The target is UPF0235 protein DTL42_04185 from Pirellulaceae: MNVNVQPHPLGCVLEIKAQPGARKTELRGLQAGSLKVCVTEVAEKGKANKAIVNFLRKTWKLRGSQLEILSGETSSQKKLLIRNVSPEALVELLIASGVTES

The starting binder is a nanobody, numbered sequentially: QLQLVESGGGLVQPGGSLRLSCEASGFTSLIDGMGWYRQAPGKQRELVAFITSDYSTSYADSVKGRFTISRDNAKNTVYLQMNSLRPEDTAIYYCAARTLQGPRYWYYWGKGTPVTVSS

Modelled complex:
Amino acid sequence: MNVNVQPHPLGCVLEIKAQPGARKTELRGLQAGSLKVCVTEVAEKGKANKAIVNFLRKTWKLRGSQLEILSGETSSQKKLLIRNVSPEALVELLIASGVTES
Amino acid sequence: QLQLVESGGGLVQPGGSLRLSCEASGFTSLIDGMGWYRQAPGKQRELVAFITSDYSTSYADSVKGRFTISRDNAKNTVYLQMNSLRPEDTAIYYCAARTLQGPRYWYYWGKGTPVTVSS
């Protein structure tokens, strides 16, 4: 699996590629090591960012305080902190949510 | 080229033991971690155990106290000692290797070794 996961003292950091204004909210696999995340909300005043965090929190069954956008708030390329989740556990969550690597 | 080859799987009765081995070859980057994932029929692949090059270990709650992971850094080999096996441990067990390339982790898997726990 080619995924950009970095260790962090609080958990791990995942690189995501956001696509706001999509037809539906979904994960679209890995692109150049980043997780592609589509949301229906537009890229306006943090609406897409809130939608991304809420979608991932629900998908991975995490607490809201576990997810934080560390960088790229106004960019399609973002870094997401995931607290209390190791890189290996994050790989498990990616596989479980349909992000496959054979 | 890059290969992870698992061995030691098989059929065992409940309460029995197996020892899985996995050897990594063809890697040009440093392997800084190795471990095991498993996938039971109709279920998602789950992390079982992971060990880093400094011998730090982690385990899934479901296997703590029964499974022990170890590694031989000189041979790029990881082992999983599985004791007190239960039917719920039936799965294909996949060896995993983690490399660090810059600030990024890259994960590689073997083809898996089947383990069946049945009377």

Every structure and outcome here is computed, and nothing has been measured in a laboratory.

The first design makes Y105L in the binder's CDR3, where Tyr105 pairs its backbone with target Val5 and rests against Pro7 and Pro87. The prediction is a better binder, which becomes the working design. Leu105 bonds to the backbone of target Val3 and touches Val5 and Pro87, a nonpolar patch that may prefer a side chain without a hydroxyl.

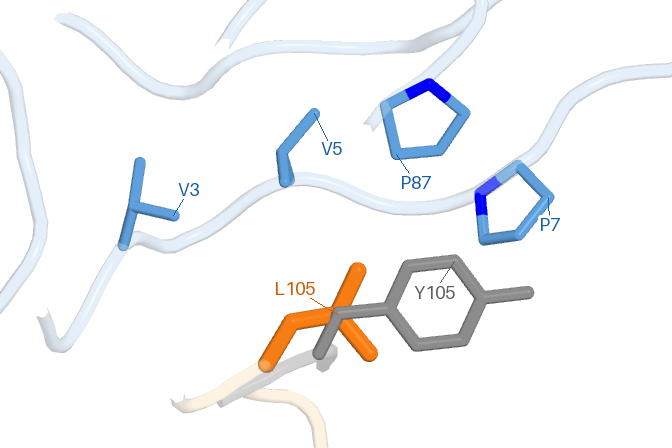
Y105L beside target Val3, Val5, Pro7 and Pro87, with the old side chain gray, the new one orange and target residues blue. Here and below, any dashes link polar atoms that lie close in one sampled model; some don't hold up in repeat predictions, and the text doesn't count them.

The next design combines F50R and P103Q. Phe50, in CDR2, lies against target Glu88, while the Pro103 backbone hydrogen-bonds to target Gln6. Following these mutations, the nanobody is predicted to bind far more weakly, and neither is kept. The model cannot place it reliably, and the two effects cannot be separated.

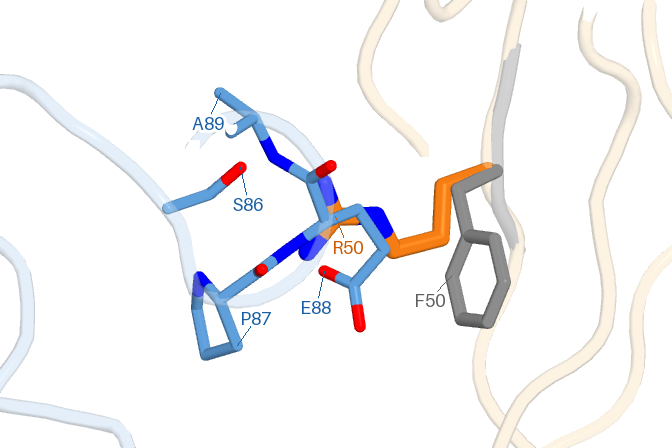
F50R laid onto the earlier pose, near target Ser86, Pro87, Glu88 and Ala89.

P103G and W106K replace the proline at target Gln6 and the tryptophan resting on target Asn2. Once they are introduced, the nanobody becomes a tighter predicted binder, and both join the working design. The new residues keep those contacts, while binder Leu47 regains a backbone hydrogen bond to target Glu92 and binder Arg104 a salt bridge to target Glu15. The loop may settle more easily, though neither mutation can be credited alone.

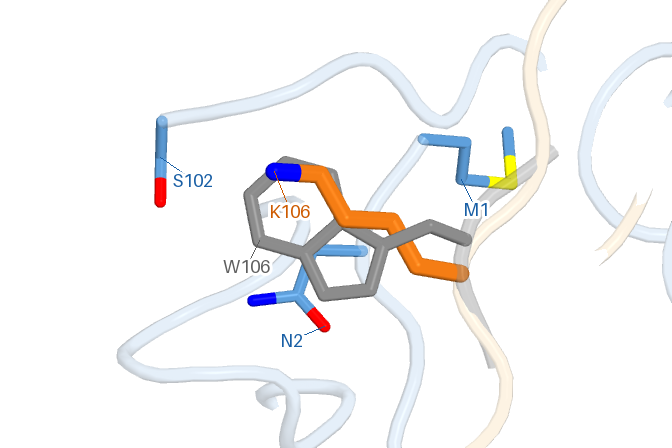
W106K beside target Met1, Asn2 and Ser102.

F50L and G103D alter the ring on target Glu88 and the glycine bonded to target Gln6. The pair makes for a much worse binder in the model and is dropped. No dependable pose emerges; a lost aromatic face or reduced loop freedom could be responsible.

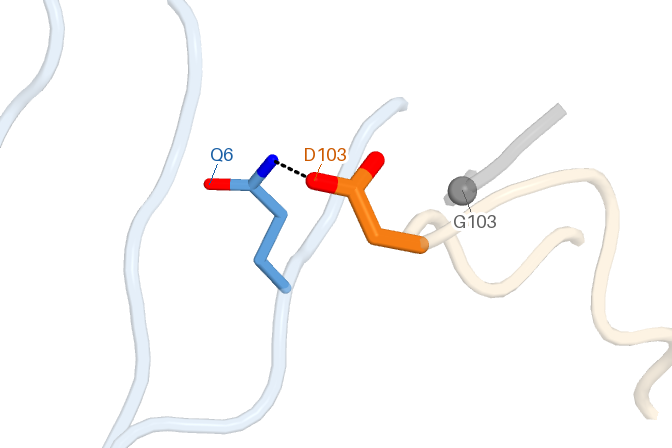
G103D beside target Gln6.

S58Q lengthens a CDR2 serine that has no steady contact with the target. The computed result is a better binder, and the mutation is kept. Gln58 hydrogen-bonds to target Ser86 and Glu88, apparently spanning a gap too wide for serine.

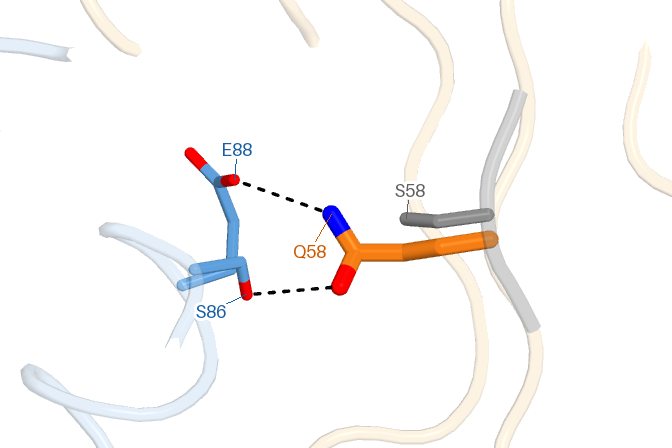
S58Q beside target Ser86 and Glu88.

Q58R puts a positive charge in place of the amide bonded to those two residues. Following the mutation, predicted binding is far weaker, so Gln58 stays. Arg58 touches target Ser86 but makes neither hydrogen bond. Binder Arg98 also loses its packing against target Glu88, and binder Glu46 sits near the like-charged target Glu92. Hydrogen-bond geometry seems to matter more here than opposite charge.

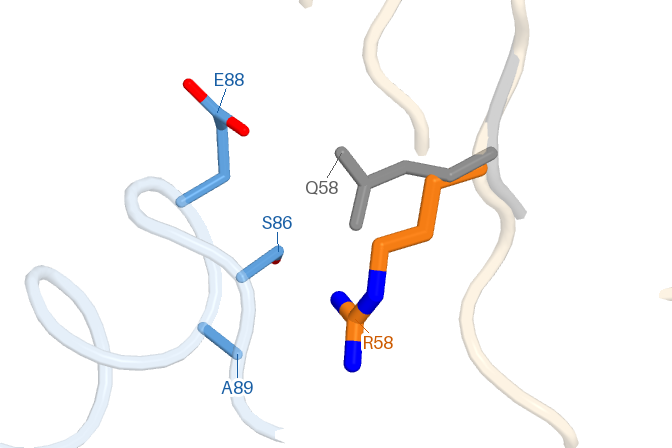
Q58R near target Ser86, Glu88 and Ala89.

F50N exchanges the ring lying on target Glu88 for a small amide. Once it is introduced, the nanobody becomes a much weaker binder in the model, and Phe50 is retained. There is no reliable pose, but this single mutation suggests that the ring's broad nonpolar surface is important.

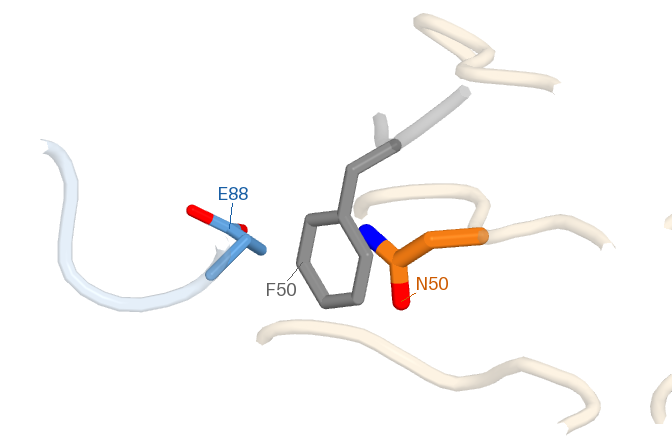
F50N beside target Glu88.

R104N and Y107I come together in CDR3. Arg104 touches target Asn4 and pairs with Glu15; Tyr107 bonds backbone to backbone with target Met1, hydrogen-bonds to Glu88 and lies against Glu88 and Val91. The combination makes for a far worse predicted binder and is set aside. Its placement is uncertain, and lost contacts at either site could explain the decline.

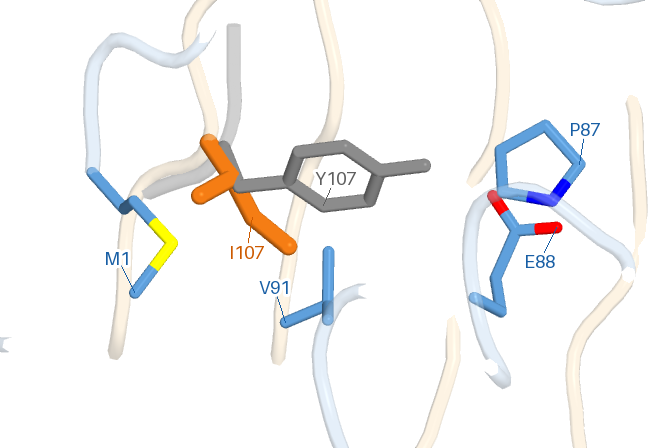
Y107I laid onto the earlier pose, near target Met1, Pro87, Glu88 and Val91.

Y107F removes only the hydroxyl from the tyrosine that hydrogen-bonds to target Glu88. The prediction is a worse binder, so Tyr107 remains. Phe107 keeps the backbone bond to target Met1 and covers Pro87, Glu88 and Val91, but the hydrogen bond to Glu88 is gone, which is the likely cost. Binder Glu46 also approaches target Glu92.

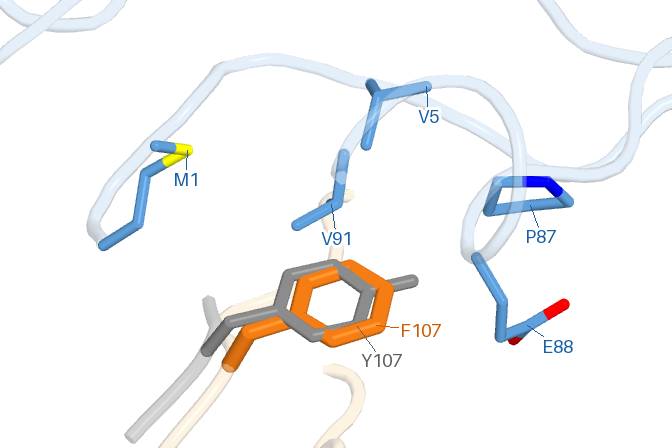
Y107F among target Met1, Val5, Pro87, Glu88 and Val91.

Y107V removes both that hydroxyl and the ring resting on target Glu88 and Val91. Following this mutation, the nanobody is expected to bind far more weakly, and the working design stands. No trustworthy pose is found. The loss exceeds that with phenylalanine, suggesting that the ring contributes in its own right.

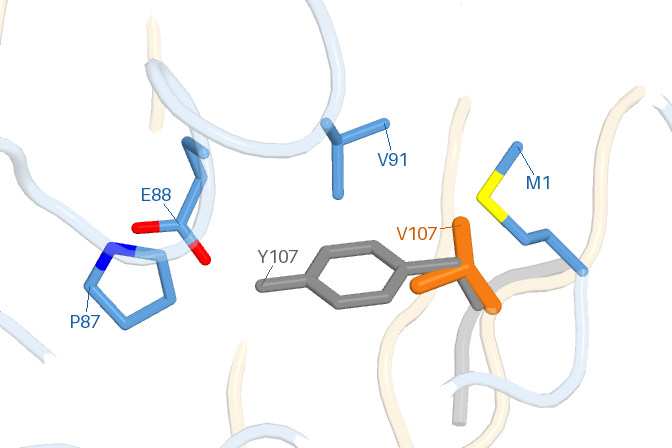
Y107V laid onto the earlier pose, near target Met1, Pro87, Glu88 and Val91.

Q58Y and K106Q replace the glutamine bonded to target Ser86 and Glu88 and the lysine touching target Asn2. With both introduced, the nanobody becomes a much weaker predicted binder, and neither is adopted. Gln106 still touches Asn2, whereas Tyr58 finds no steady partner, and binder Tyr37, Glu46 and Leu47 gather around target Glu92. The lost bonds at position 58 are the likelier cause, though the pair does not isolate them.

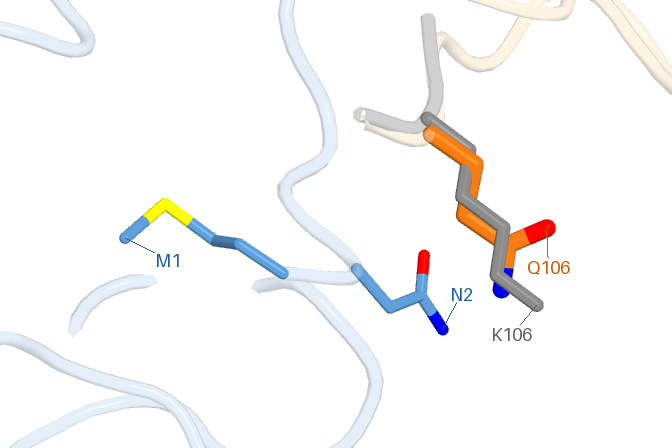
K106Q beside target Met1 and Asn2.

Q58N shortens the side chain bridging target Ser86 and Glu88 by one methylene. This makes for a worse binder in the model, and glutamine is retained. Asn58 bonds to Ser86 alone, probably lacking the reach for both. Binder Tyr107 gains contact with target Val3, while binder Glu46 again nears target Glu92.

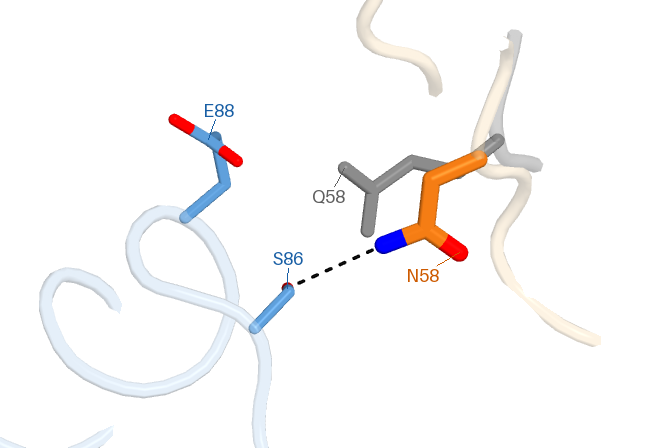
Q58N beside target Ser86 and Glu88.

L105F enlarges a leucine that, in the working design, now pairs its backbone with target Val5 and touches Pro7 and Pro87. The computed result is essentially no change in binding, and Leu105 stays. Phe105 keeps these contacts and adds packing against Val5, while binder Lys106 leaves target Asn2. The patch appears to accept either hydrophobic residue.

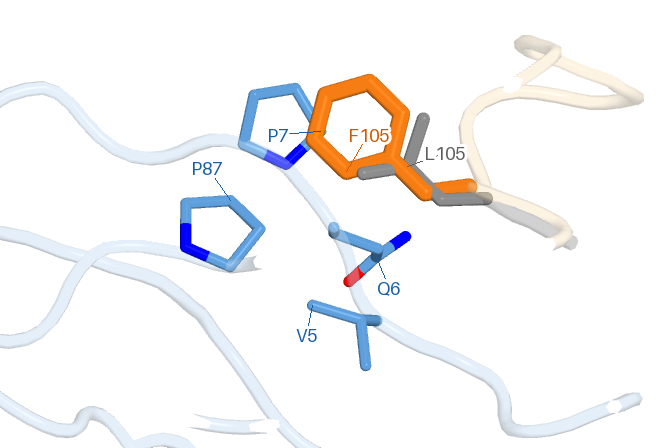
L105F among target Val5, Gln6, Pro7 and Pro87.

G103S and L105W change a glycine that now only grazes target Val5 and Gln6, and the leucine against target Pro7 and Pro87. Following the pair, modelled binding is far weaker, and both are discarded. The pose is unresolved. Tryptophan may be too bulky, or serine may restrict the loop.

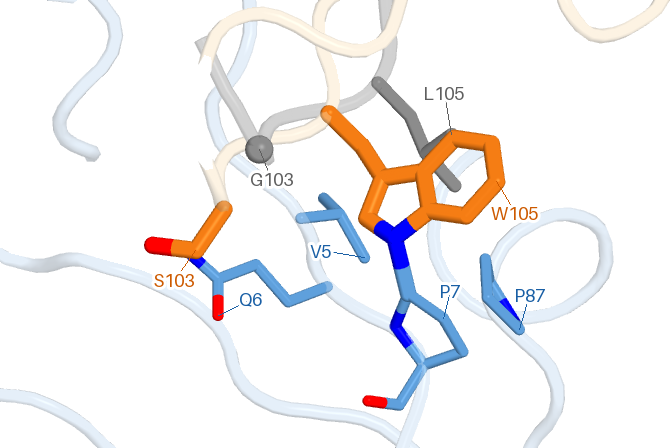
L105W and G103S near target Val5, Gln6, Pro7 and Pro87.

L105E places a carboxylate where leucine meets the same two target prolines. Once it is introduced, the nanobody becomes a far weaker predicted binder, so leucine remains. No reliable complex is modelled, plausibly because a nonpolar patch cannot repay the cost of stripping water from a charge.

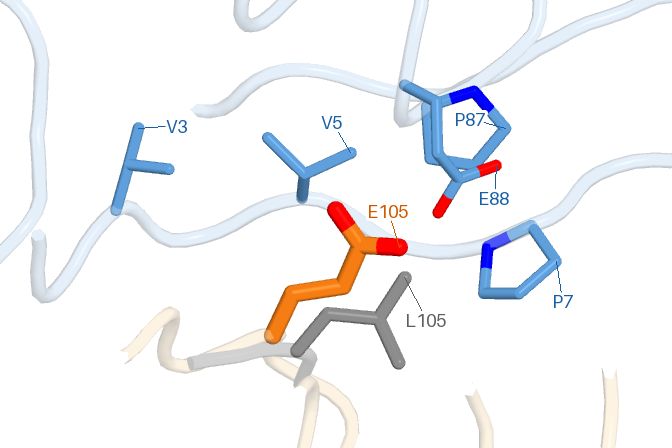
L105E laid onto the earlier pose, near target Val3, Val5, Pro7, Pro87 and Glu88.

Y55G and R104Y replace a CDR2 tyrosine with no steady target contact and the arginine that touches target Asn4 and forms a salt bridge with Glu15. Together they make for a better predicted binder, and both enter the working design. Tyr104 lies across target Asn4, Gln6 and Glu15 and hydrogen-bonds to Glu15. Gly55 has no steady partner, and binder Lys106 loses contact with target Asn2. The ring's wider coverage is a plausible cause, although Y55G may contribute indirectly.

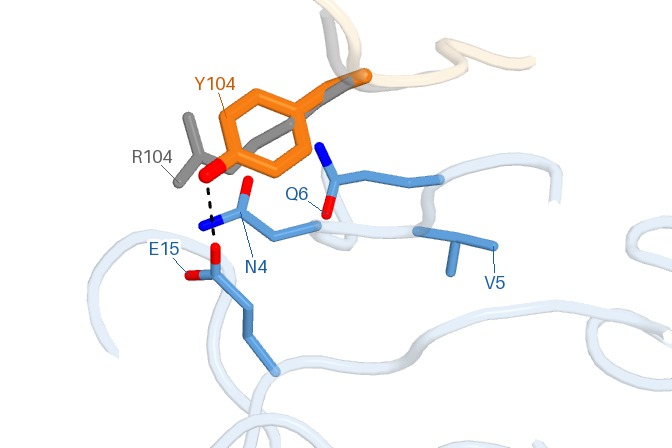
R104Y beside target Asn4, Val5, Gln6 and Glu15.

Q58N and Y107R alter two binder residues that hydrogen-bond to target Glu88, the tyrosine also covering Pro87 and Val91. The prediction is a far worse binder, and neither is kept. No pose can be trusted. Since Q58N alone costs less in an earlier design, losing the tyrosine probably adds to the damage.

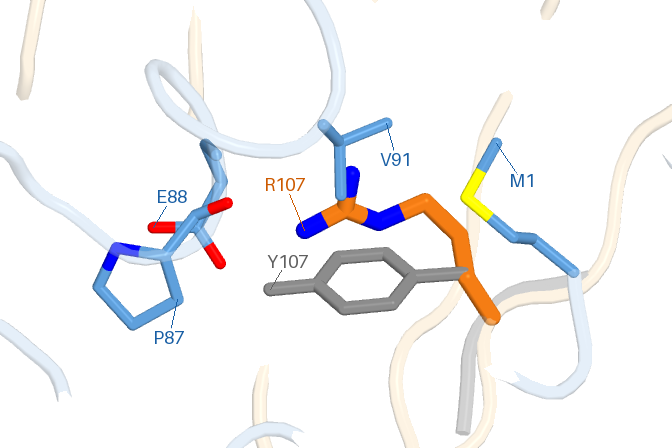
Y107R laid onto the earlier pose, near target Met1, Pro87, Glu88 and Val91.

Y104P substitutes proline for the ring spanning target Asn4, Gln6 and Glu15. Following the mutation, the nanobody is predicted to bind much more weakly, and Tyr104 stays. The binder shifts, leaving Pro104 just brushing target Asn84, Val85 and Ser86, and binder Leu105 loses its backbone bond to target Val5. Proline likely distorts the loop as well as removing the ring's contacts.

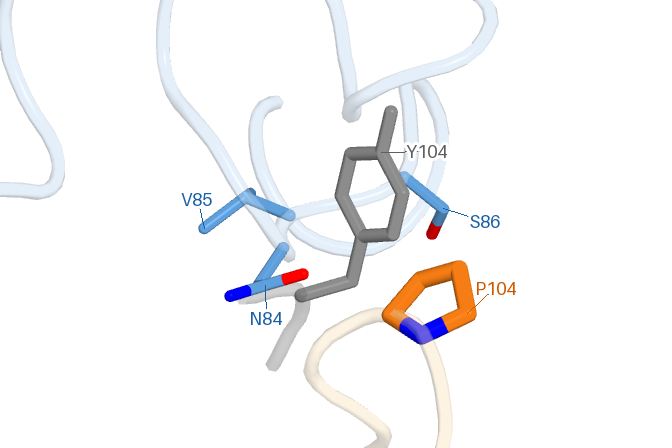
Y104P with the earlier binder laid onto the new pose, near target Asn84, Val85 and Ser86.

R98L replaces the CDR3 arginine that forms a salt bridge with target Glu88. With leucine introduced, the nanobody becomes a far weaker binder in the model, and Arg98 is retained. The variant has no dependable pose, suggesting that Glu88 needs a countercharge when the binder surrounds it.

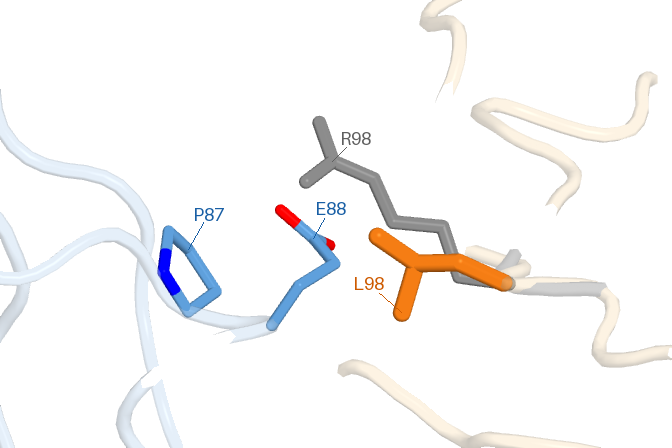
R98L laid onto the earlier pose, near target Pro87 and Glu88.

The best design of the series carries Y55G, S58Q, P103G, R104Y, Y105L and W106K. Its interface is modelled with confidence, and it is predicted to bind far better than the starting nanobody.

Its sequence is: QLQLVESGGGLVQPGGSLRLSCEASGFTSLIDGMGWYRQAPGKQRELVAFITSDGSTQYADSVKGRFTISRDNAKNTVYLQMNSLRPEDTAIYYCAARTLQGGYLKYYWGKGTPVTVSS

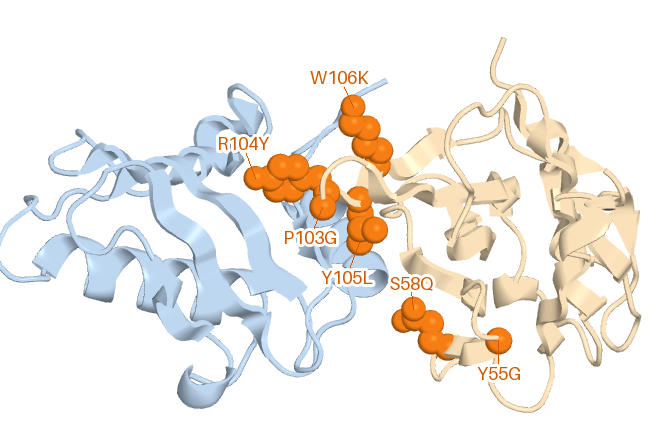
The final complex, with the target pale blue, the binder pale orange and side chains that differ from the start as orange spheres.

The predictions favor a binder that surrounds target Glu88 with complementary groups: a positive charge from Arg98, an aromatic face from Phe50, both ring and hydroxyl from Tyr107, and an amide from Gln58 that also reaches target Ser86. Binder framework residues Tyr37, Gln44, Arg45, Leu47 and Trp109 line the same target helix from Glu88 to Ala96, though no mutation tests them.

Near the target's N-terminus, the favored design pairs the backbones of binder residues 105 and 107 with target Val5 and Met1. Leucine or phenylalanine at 105 suits target Pro7 and Pro87. Tyrosine at 104, reaching target Glu15, and glycine at 103 are also favored, each tested only alongside another mutation.

The predictions argue against a small polar residue at binder position 50, arginine or a shorter side chain at 58, loss of the charge at 98, proline at 104, an acid at 105, and removal of the hydroxyl or ring at 107.